The binder covered a surface built from a helical stretch of the target, the loop that follows it, and a neighbouring patch of charged side chains. The target was a Nudix hydrolase domain-containing protein from an Acidobacteriota bacterium, and the binder a 66-residue minibinder that met it with two helices.

Target sequence: MLIDTVNKVDQVTGTIEKAAALDAGVNFRVVHVFVFNDKGELLIQQIPQGKRHAGMWGSSVAGYVYSGESYEQAALRRLRQELGIDTPQRTIHTPMPLILKTTMKEGEADKFIALFTTKTSLSPVPNSAEVAAINWINVDDVEGLAQAGMRQFTPTFLHLIEAIKKQETTP

Starting binder sequence: GEEEFKETMEIFKKIEEEFKVMFPILVELAMKNPGAKEILQKFLDERQKFKDFKYNYIQDYKRQQQ

The predicted pose of the binder on its target:
Amino acid sequence: MLIDTVNKVDQVTGTIEKAAALDAGVNFRVVHVFVFNDKGELLIQQIPQGKRHAGMWGSSVAGYVYSGESYEQAALRRLRQELGIDTPQRTIHTPMPLILKTTMKEGEADKFIALFTTKTSLSPVPNSAEVAAINWINVDDVEGLAQAGMRQFTPTFLHLIEAIKKQETTP
Amino acid sequence: GEEEFKETMEIFKKIEEEFKVMFPILVELAMKNPGAKEILQKFLDERQKFKDFKYNYIQDYKRQQQ
């Protein structure tokens, strides 16, 4: 499956096989979605065995943006693939806004991340091939749970939580 | 009635304020004393039970208003 490579300002420069991207040291795009329930809780997912960061918890869904997809199209695809959530337009009338874009280093490369949020009244149906477990948590607990060693979170998820806090407190 | 709902919602608010104060204190305890992780976990479990009770209370009230 092909993904786009990008320059330092998130402009497409070419394509690469998804499986080769990390070893090639190229910049690429990923998407994350934070899904909230009616109680205002954030859905987190546990990464299954056999994957990078196995056993750690992270965003409700995440994935590479494929060549030919927008960030939003990739977000909708991952919601469907990982959690069995239909598009927000069909079953929930809550929009799925892009709330921030950020970057992280992946070795020498920049990983460009778009974070969307959405709300659902539906019970997620996790895809057991991609998701080991799900849980609903208070997002304000994340930092404390990590500090106390109560739960291990992926570096990308913690980066996104910190980025949200900086956005809320920026003078 | 609506007055009783408002009074109960104020009680919920007070309880939630206490939970917000307690959480970081229990985190600090667990950071310094790993044996206290169980105490923090039990607090999280009880807070979740309260959150579920509040949610169901509000949903029941809404159904009665239909």
């Amino acid at each position: 499956m092909l993904i786009d490579t990008v320059n330092k300002v998130d402009q497409v420069t070419g394509t690469i096989e998804k499986a080769a991207a990390l070893d090639a040291g190229v910049n690429f795009r990923v998407v994350h979605v934070f899904v909230f329930n009616d109680k205002g809780e954030l859905l987190i997912q546990q990464i299954p065995q056999g994957k990078r960061h196995a056993g750690m918890w992270g965003s409700s869904v995440a994935g590479y943006v494929y060549s030919g997809e927008s960030y939003e199209q990739a977000a909708l695809r991952r919601l469907r693939q990982e959690l069995g959530i239909d598009t927000p337009q069909r079953t929930i009338h809550t929009p799925m806004p892009l709330i921030l874009k950020t970057t992280m280093k992946e070795g020498e490369a920049d990983k460009f991340i778009a974070l969307f949020t959405t709300k659902t009244s539906l019970s997620p149906v996790p895809n057991s091939a991609e998701v080991a477990a799900i849980n609903w948590i208070n997002v304000d607990d994340v930092e404390g749970l990590a500090q106390a060693g109560m739960r291990q979170f992926t570096p990308t998820f913690l980066h996104l939580i910190e980025a949200i806090k900086k956005q809320e407190t920026t003078p | 009635g609506e007055e009783e709902f408002k009074e109960t919602m104020e009680i919920f608010k007070k309880i939630e304020e206490e939970f917000k104060v307690m959480f970081p204190i229990l985190v600090e305890l667990a950071m310094k004393n790993p044996g206290a992780k169980e105490i923090l976990q039990k607090f999280l479990d009880e807070r979740q039970k309260f959150k579920d009770f509040k949610y169901n209370y509000i949903q029941d009230y809404k159904r009665q208003q239909q």

The binder's first helix laid F23, V27 and M31 along the target helix, from D141 to A148. Its second helix reached from target G149 and M150 to the charged patch of D38, K39 and E41. Each step tested a mutation against the best design so far, called the reference. All structures and outcomes here are unverified predictions from a structural model, not measurements.

## Step 1: Q41E

Q41E, in the binder's second helix, was predicted to be harmful. Glutamate lay against target M150 as glutamine had, but farther along the helix, binder Y55 lost contact with target D38. A negative charge may be poorly suited to a site beside a nonpolar methionine.

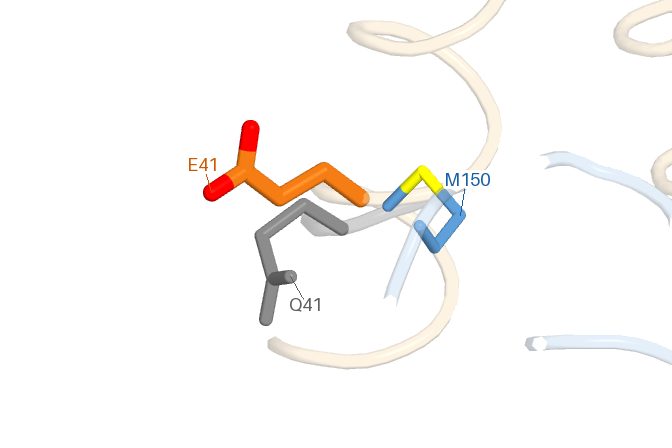
Q41E beside target M150, with the old side chain in gray, the new one in orange and the target residue in blue. Only one of the repeated predictions is pictured each time, with dashes for its possible hydrogen bonds; the text goes by what most predictions agree on, which may be fewer bonds.

## Step 2: M31K

In the first helix, M31K appeared harmless but brought no gain and was not kept. Methionine had rested on target Q147 and A148, whereas lysine met only Q147. The A148 contact therefore seemed dispensable in this design.

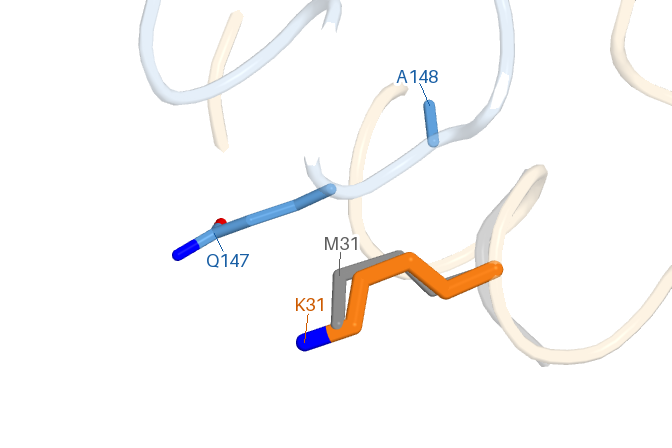
M31K with target Q147 and A148.

## Step 3: F23T

The prediction for F23T, also in the first helix, was severely harmful. Phenylalanine had covered target D141 and G144, and with threonine the binder could not be placed reliably. Glycine leaves an open patch on a helix, which a broad ring can probably cover and a short, polar side chain cannot.

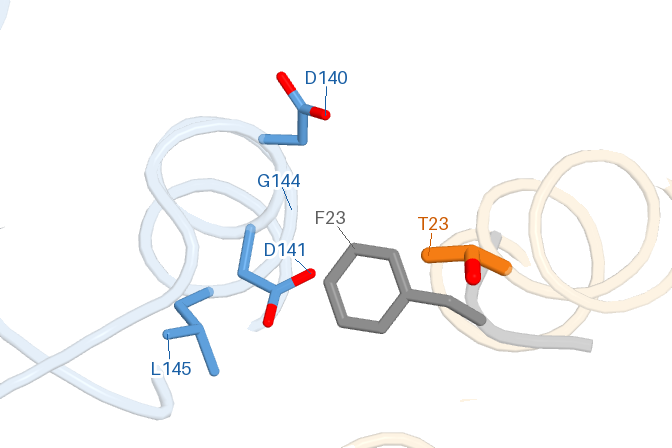
F23T with target D140, D141, G144 and L145.

## Step 4: K37Q

K37Q, early in the second helix, was predicted to be neutral and was not retained. Lysine had lain against target G149 and M150. Glutamine kept the M150 contact and hydrogen-bonded to the backbone of target A148, apparently an even exchange.

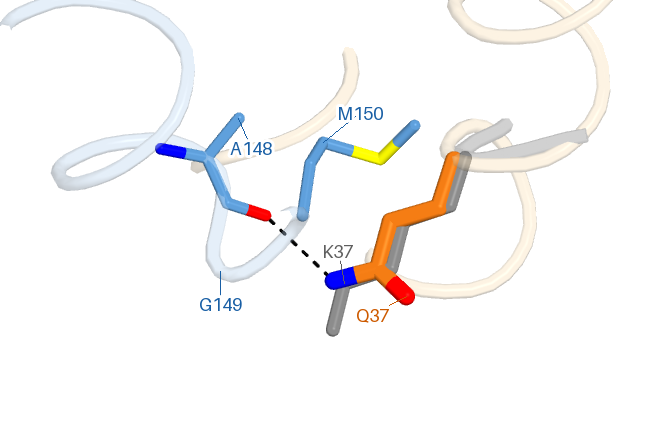
K37Q with target A148, G149 and M150.

## Step 5: F23L

F23L was predicted to do severe harm. The ring's packing on target D141 and G144 gave way to an uncertain arrangement of the complex. Because leucine is also nonpolar, hydrophobicity alone seemed insufficient at this first-helix position.

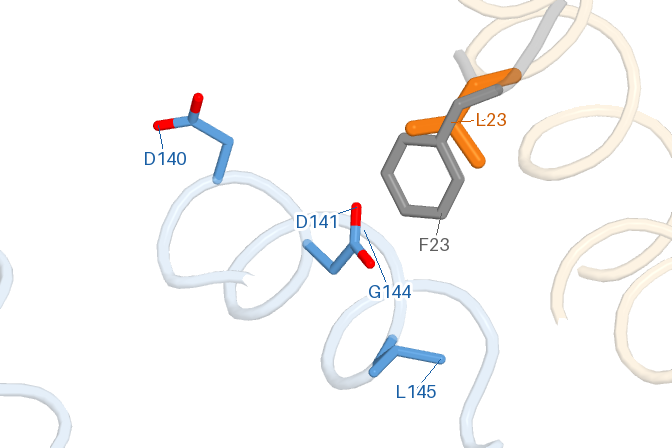
F23L beside target D140, D141, G144 and L145.

## Step 6: F23S

F23S likewise came out as very harmful, with no dependable binding geometry. Serine is small and polar, and presumably could replace little of the surface that phenylalanine had presented to target D141 and G144.

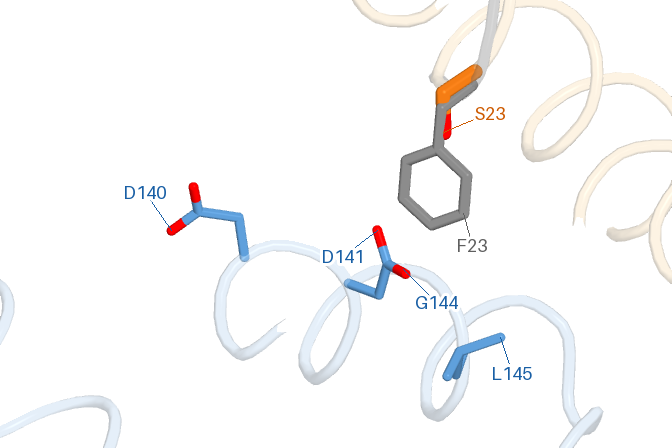
F23S laid onto the earlier design's pose, with target D140, D141, G144 and L145.

## Step 7: L44A

In the second helix, L44A was predicted to be highly harmful. Leucine had only grazed target D141 and L145, yet the alanine variant had no convincing placement. Such light contact does not explain the loss; leucine may also have supported the packing between the binder's helices.

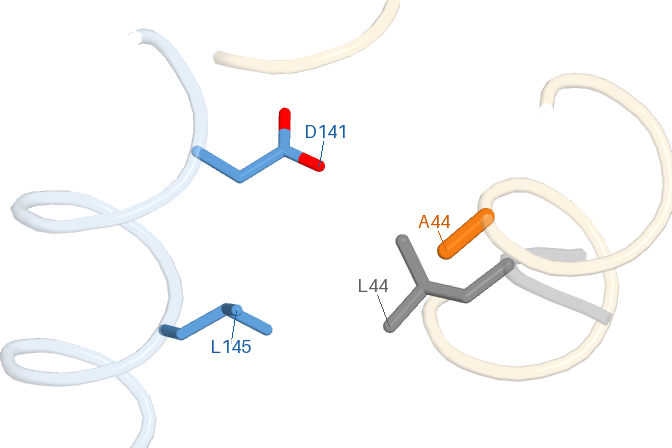
L44A with target D141 and L145.

## Step 8: A30G

A harmful effect was predicted for A30G in the first helix. Both residues merely brushed target A148, so the contacts offered little explanation. Glycine's flexibility may have destabilized the helix.

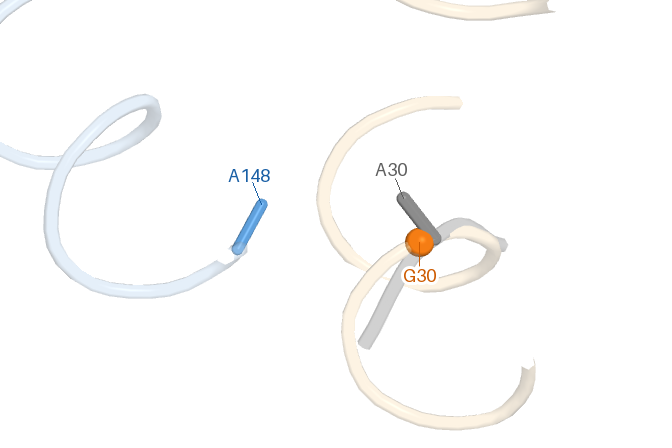
A30G with target A148.

## Step 9: F23M

F23M was predicted to be harmful, though less so than the earlier replacements here. Methionine still met target D141 but no longer covered G144. Its length probably preserved part of what threonine, leucine and serine could not, without matching the flat face of the ring.

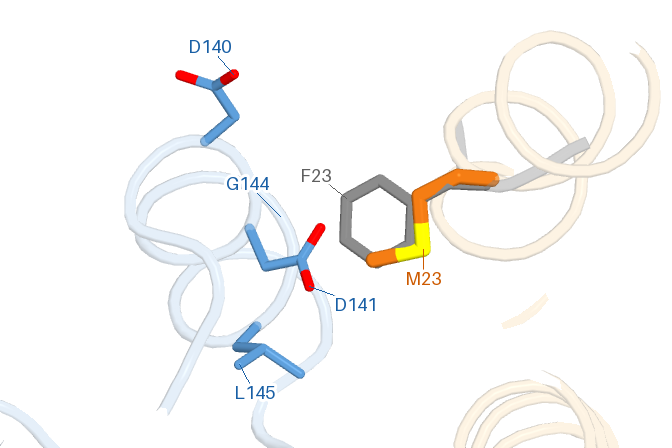
F23M near target D140, D141, G144 and L145.

## Step 10: V27W

The first-helix mutation V27W was severely harmful in the prediction. Valine had sat against target G144, whereas tryptophan left the binder's position unresolved. The helices probably approached too closely here to admit such a bulky side chain.

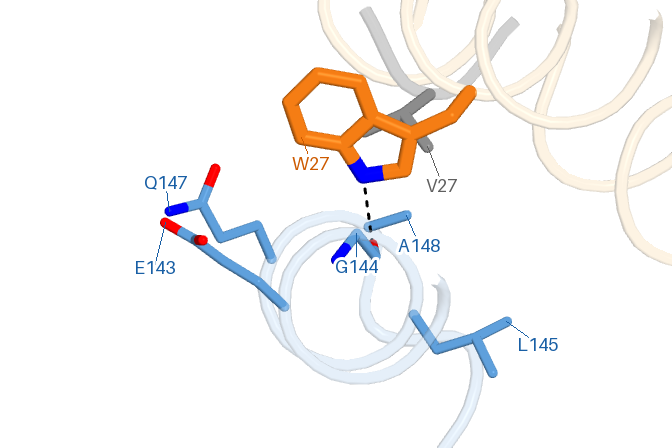
V27W with target E143, G144, L145, Q147 and A148.

## Step 11: N33S

N33S, in the loop between the binder's helices, was predicted to be helpful, and this variant replaced the starting design as the reference. Neither residue made lasting contact with the target, so direct interactions did not explain the gain. Serine may have suited the turn better.

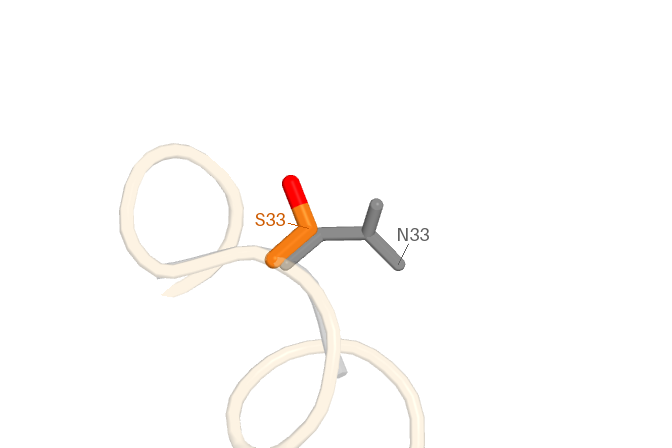
N33S, with no target residue near enough to be drawn.

## Step 12: A30G

Repeated with S33 in place, A30G was again predicted to be harmful. Contact with target A148 remained marginal before and after, consistent with alanine serving mainly to stabilize the binder's own helix.

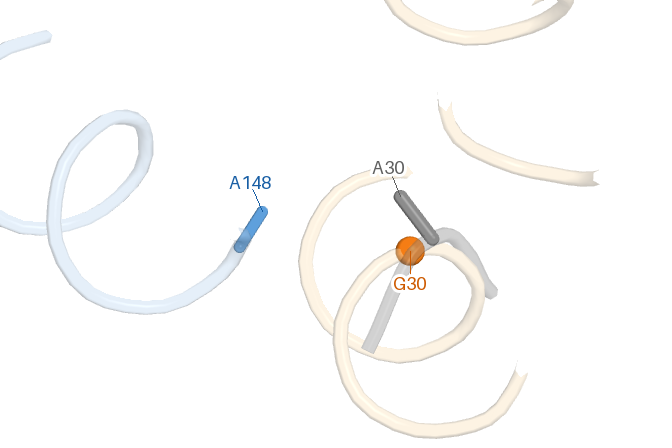
A30G beside target A148.

## Step 13: M31K

On the reference carrying S33, M31K was predicted to be harmful, although it had been harmless earlier. Methionine and lysine both rested on target Q147, so the contacts left the difference unexplained. Tolerance of a mutation may depend on nearby residues, here the altered loop.

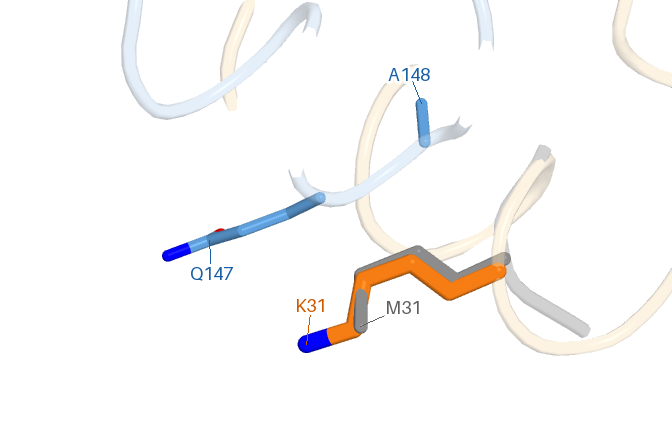
M31K beside target Q147 and A148.

## Step 14: K51V

K51V, in the second helix, emerged as helpful and joined N33S in the reference. Lysine had lain against target K39 and E41 and formed a salt bridge with E41. Valine only skimmed both, and binder D52 now sat near the like-charged E41. These changes do not readily explain a gain. Removing a positive charge beside target K39 may have outweighed the loss of the salt bridge.

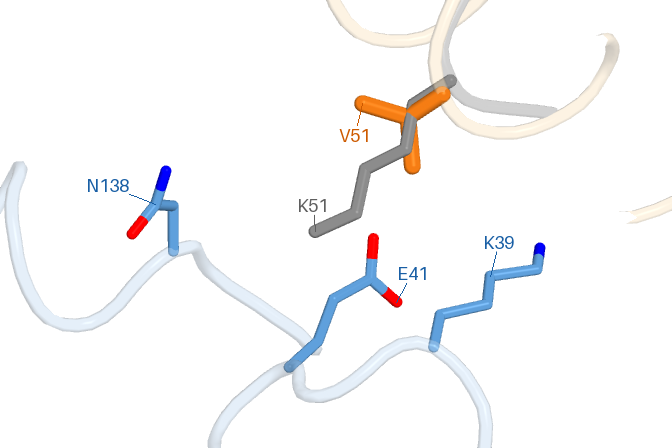
K51V with target K39, E41 and N138.

## Step 15: F43I

F43I was predicted to be harmful. Neither side chain at this second-helix position engaged the target consistently, but binder K37 lost its packing on target G149 and shifted its hydrogen bond from the backbone of G149 to that of A148. The smaller, branched isoleucine may have altered the binder's internal packing and, through it, the interface.

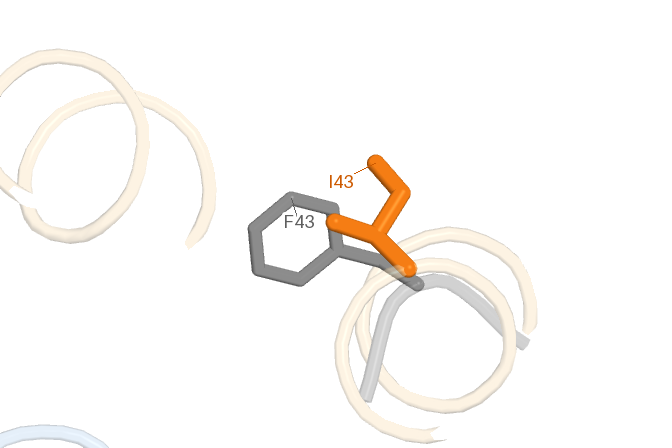
F43I, with no target residue close enough to be shown.

## Step 16: A36G

Near the start of the second helix, A36G was predicted to be harmless, and the reference stayed unchanged. Neither residue had a persistent target contact. Binder K37 lost its hydrogen bond to the backbone of target G149, suggesting that this bond alone mattered little.

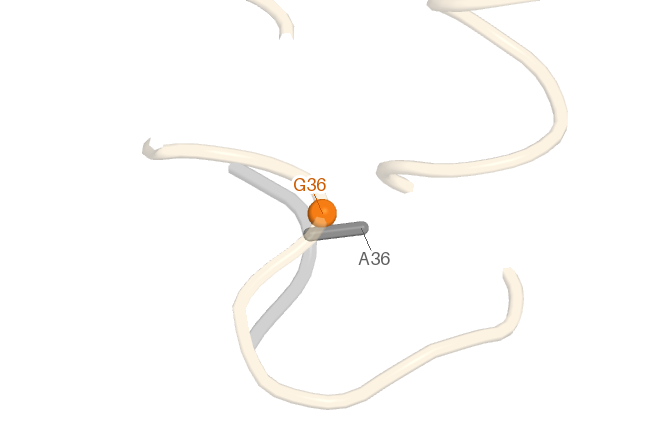
A36G, with no target residue within drawing range.

## Step 17: Q48K

Q48K, in the second helix, made no appreciable predicted difference and was not adopted. Glutamine had hydrogen-bonded to target E41. Lysine packed against E41 and formed a salt bridge with it, but also approached target K39, so attraction and repulsion may have cancelled.

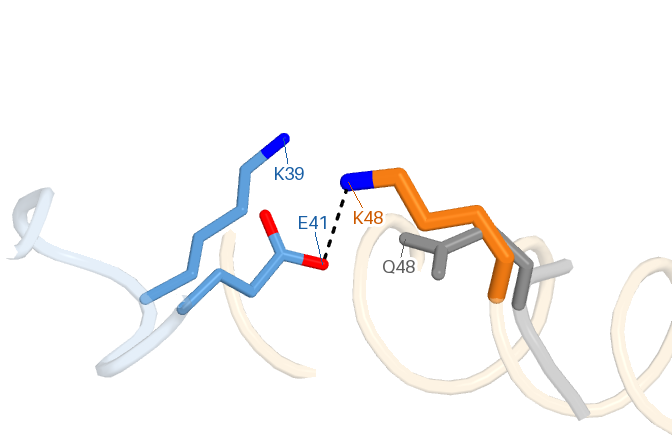
Q48K with target K39 and E41.

## The final design and the target's preferences

The best design carried N33S/K51V. It was predicted to be far better than the start, and its interface was modelled with confidence.

Final binder sequence: GEEEFKETMEIFKKIEEEFKVMFPILVELAMKSPGAKEILQKFLDERQKFVDFKYNYIQDYKRQQQ

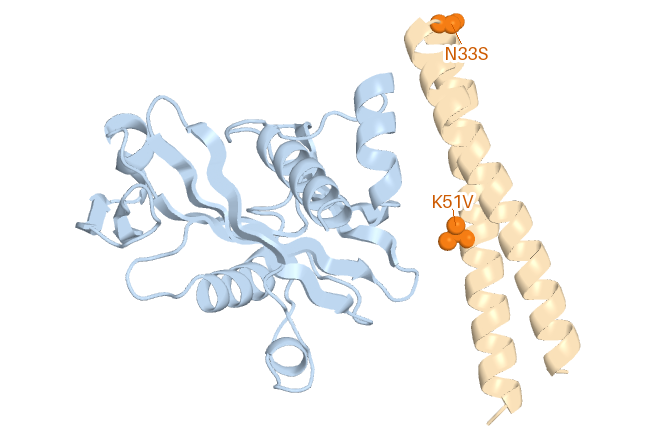
The final complex, with the target in pale blue, the binder in pale orange and the side chains changed by N33S/K51V as orange spheres.

The predictions favored a closely fitted nonpolar face against the target helix: an aromatic F23 over target D141 and G144, a compact V27 against G144, and methionine at position 31 against Q147. Binder L40 and an uncharged Q41 covered target M150, with lysine or glutamine acceptable at position 37. Binder R47 and D52 formed salt bridges with target D141 and K39, respectively, and binder Y55 rested on target D38 and K39, although these binder residues, like L40, were never varied.

Beside the mixed charges of target K39 and E41, the predictions preferred valine to lysine at binder position 51 and gave lysine no advantage at 48. They also favored serine at loop position 33 and the retention of A30, F43 and L44, despite little or no target contact. The changes to avoid most were small or branched replacements for F23, a bulky ring at 27 and the shortening of L44.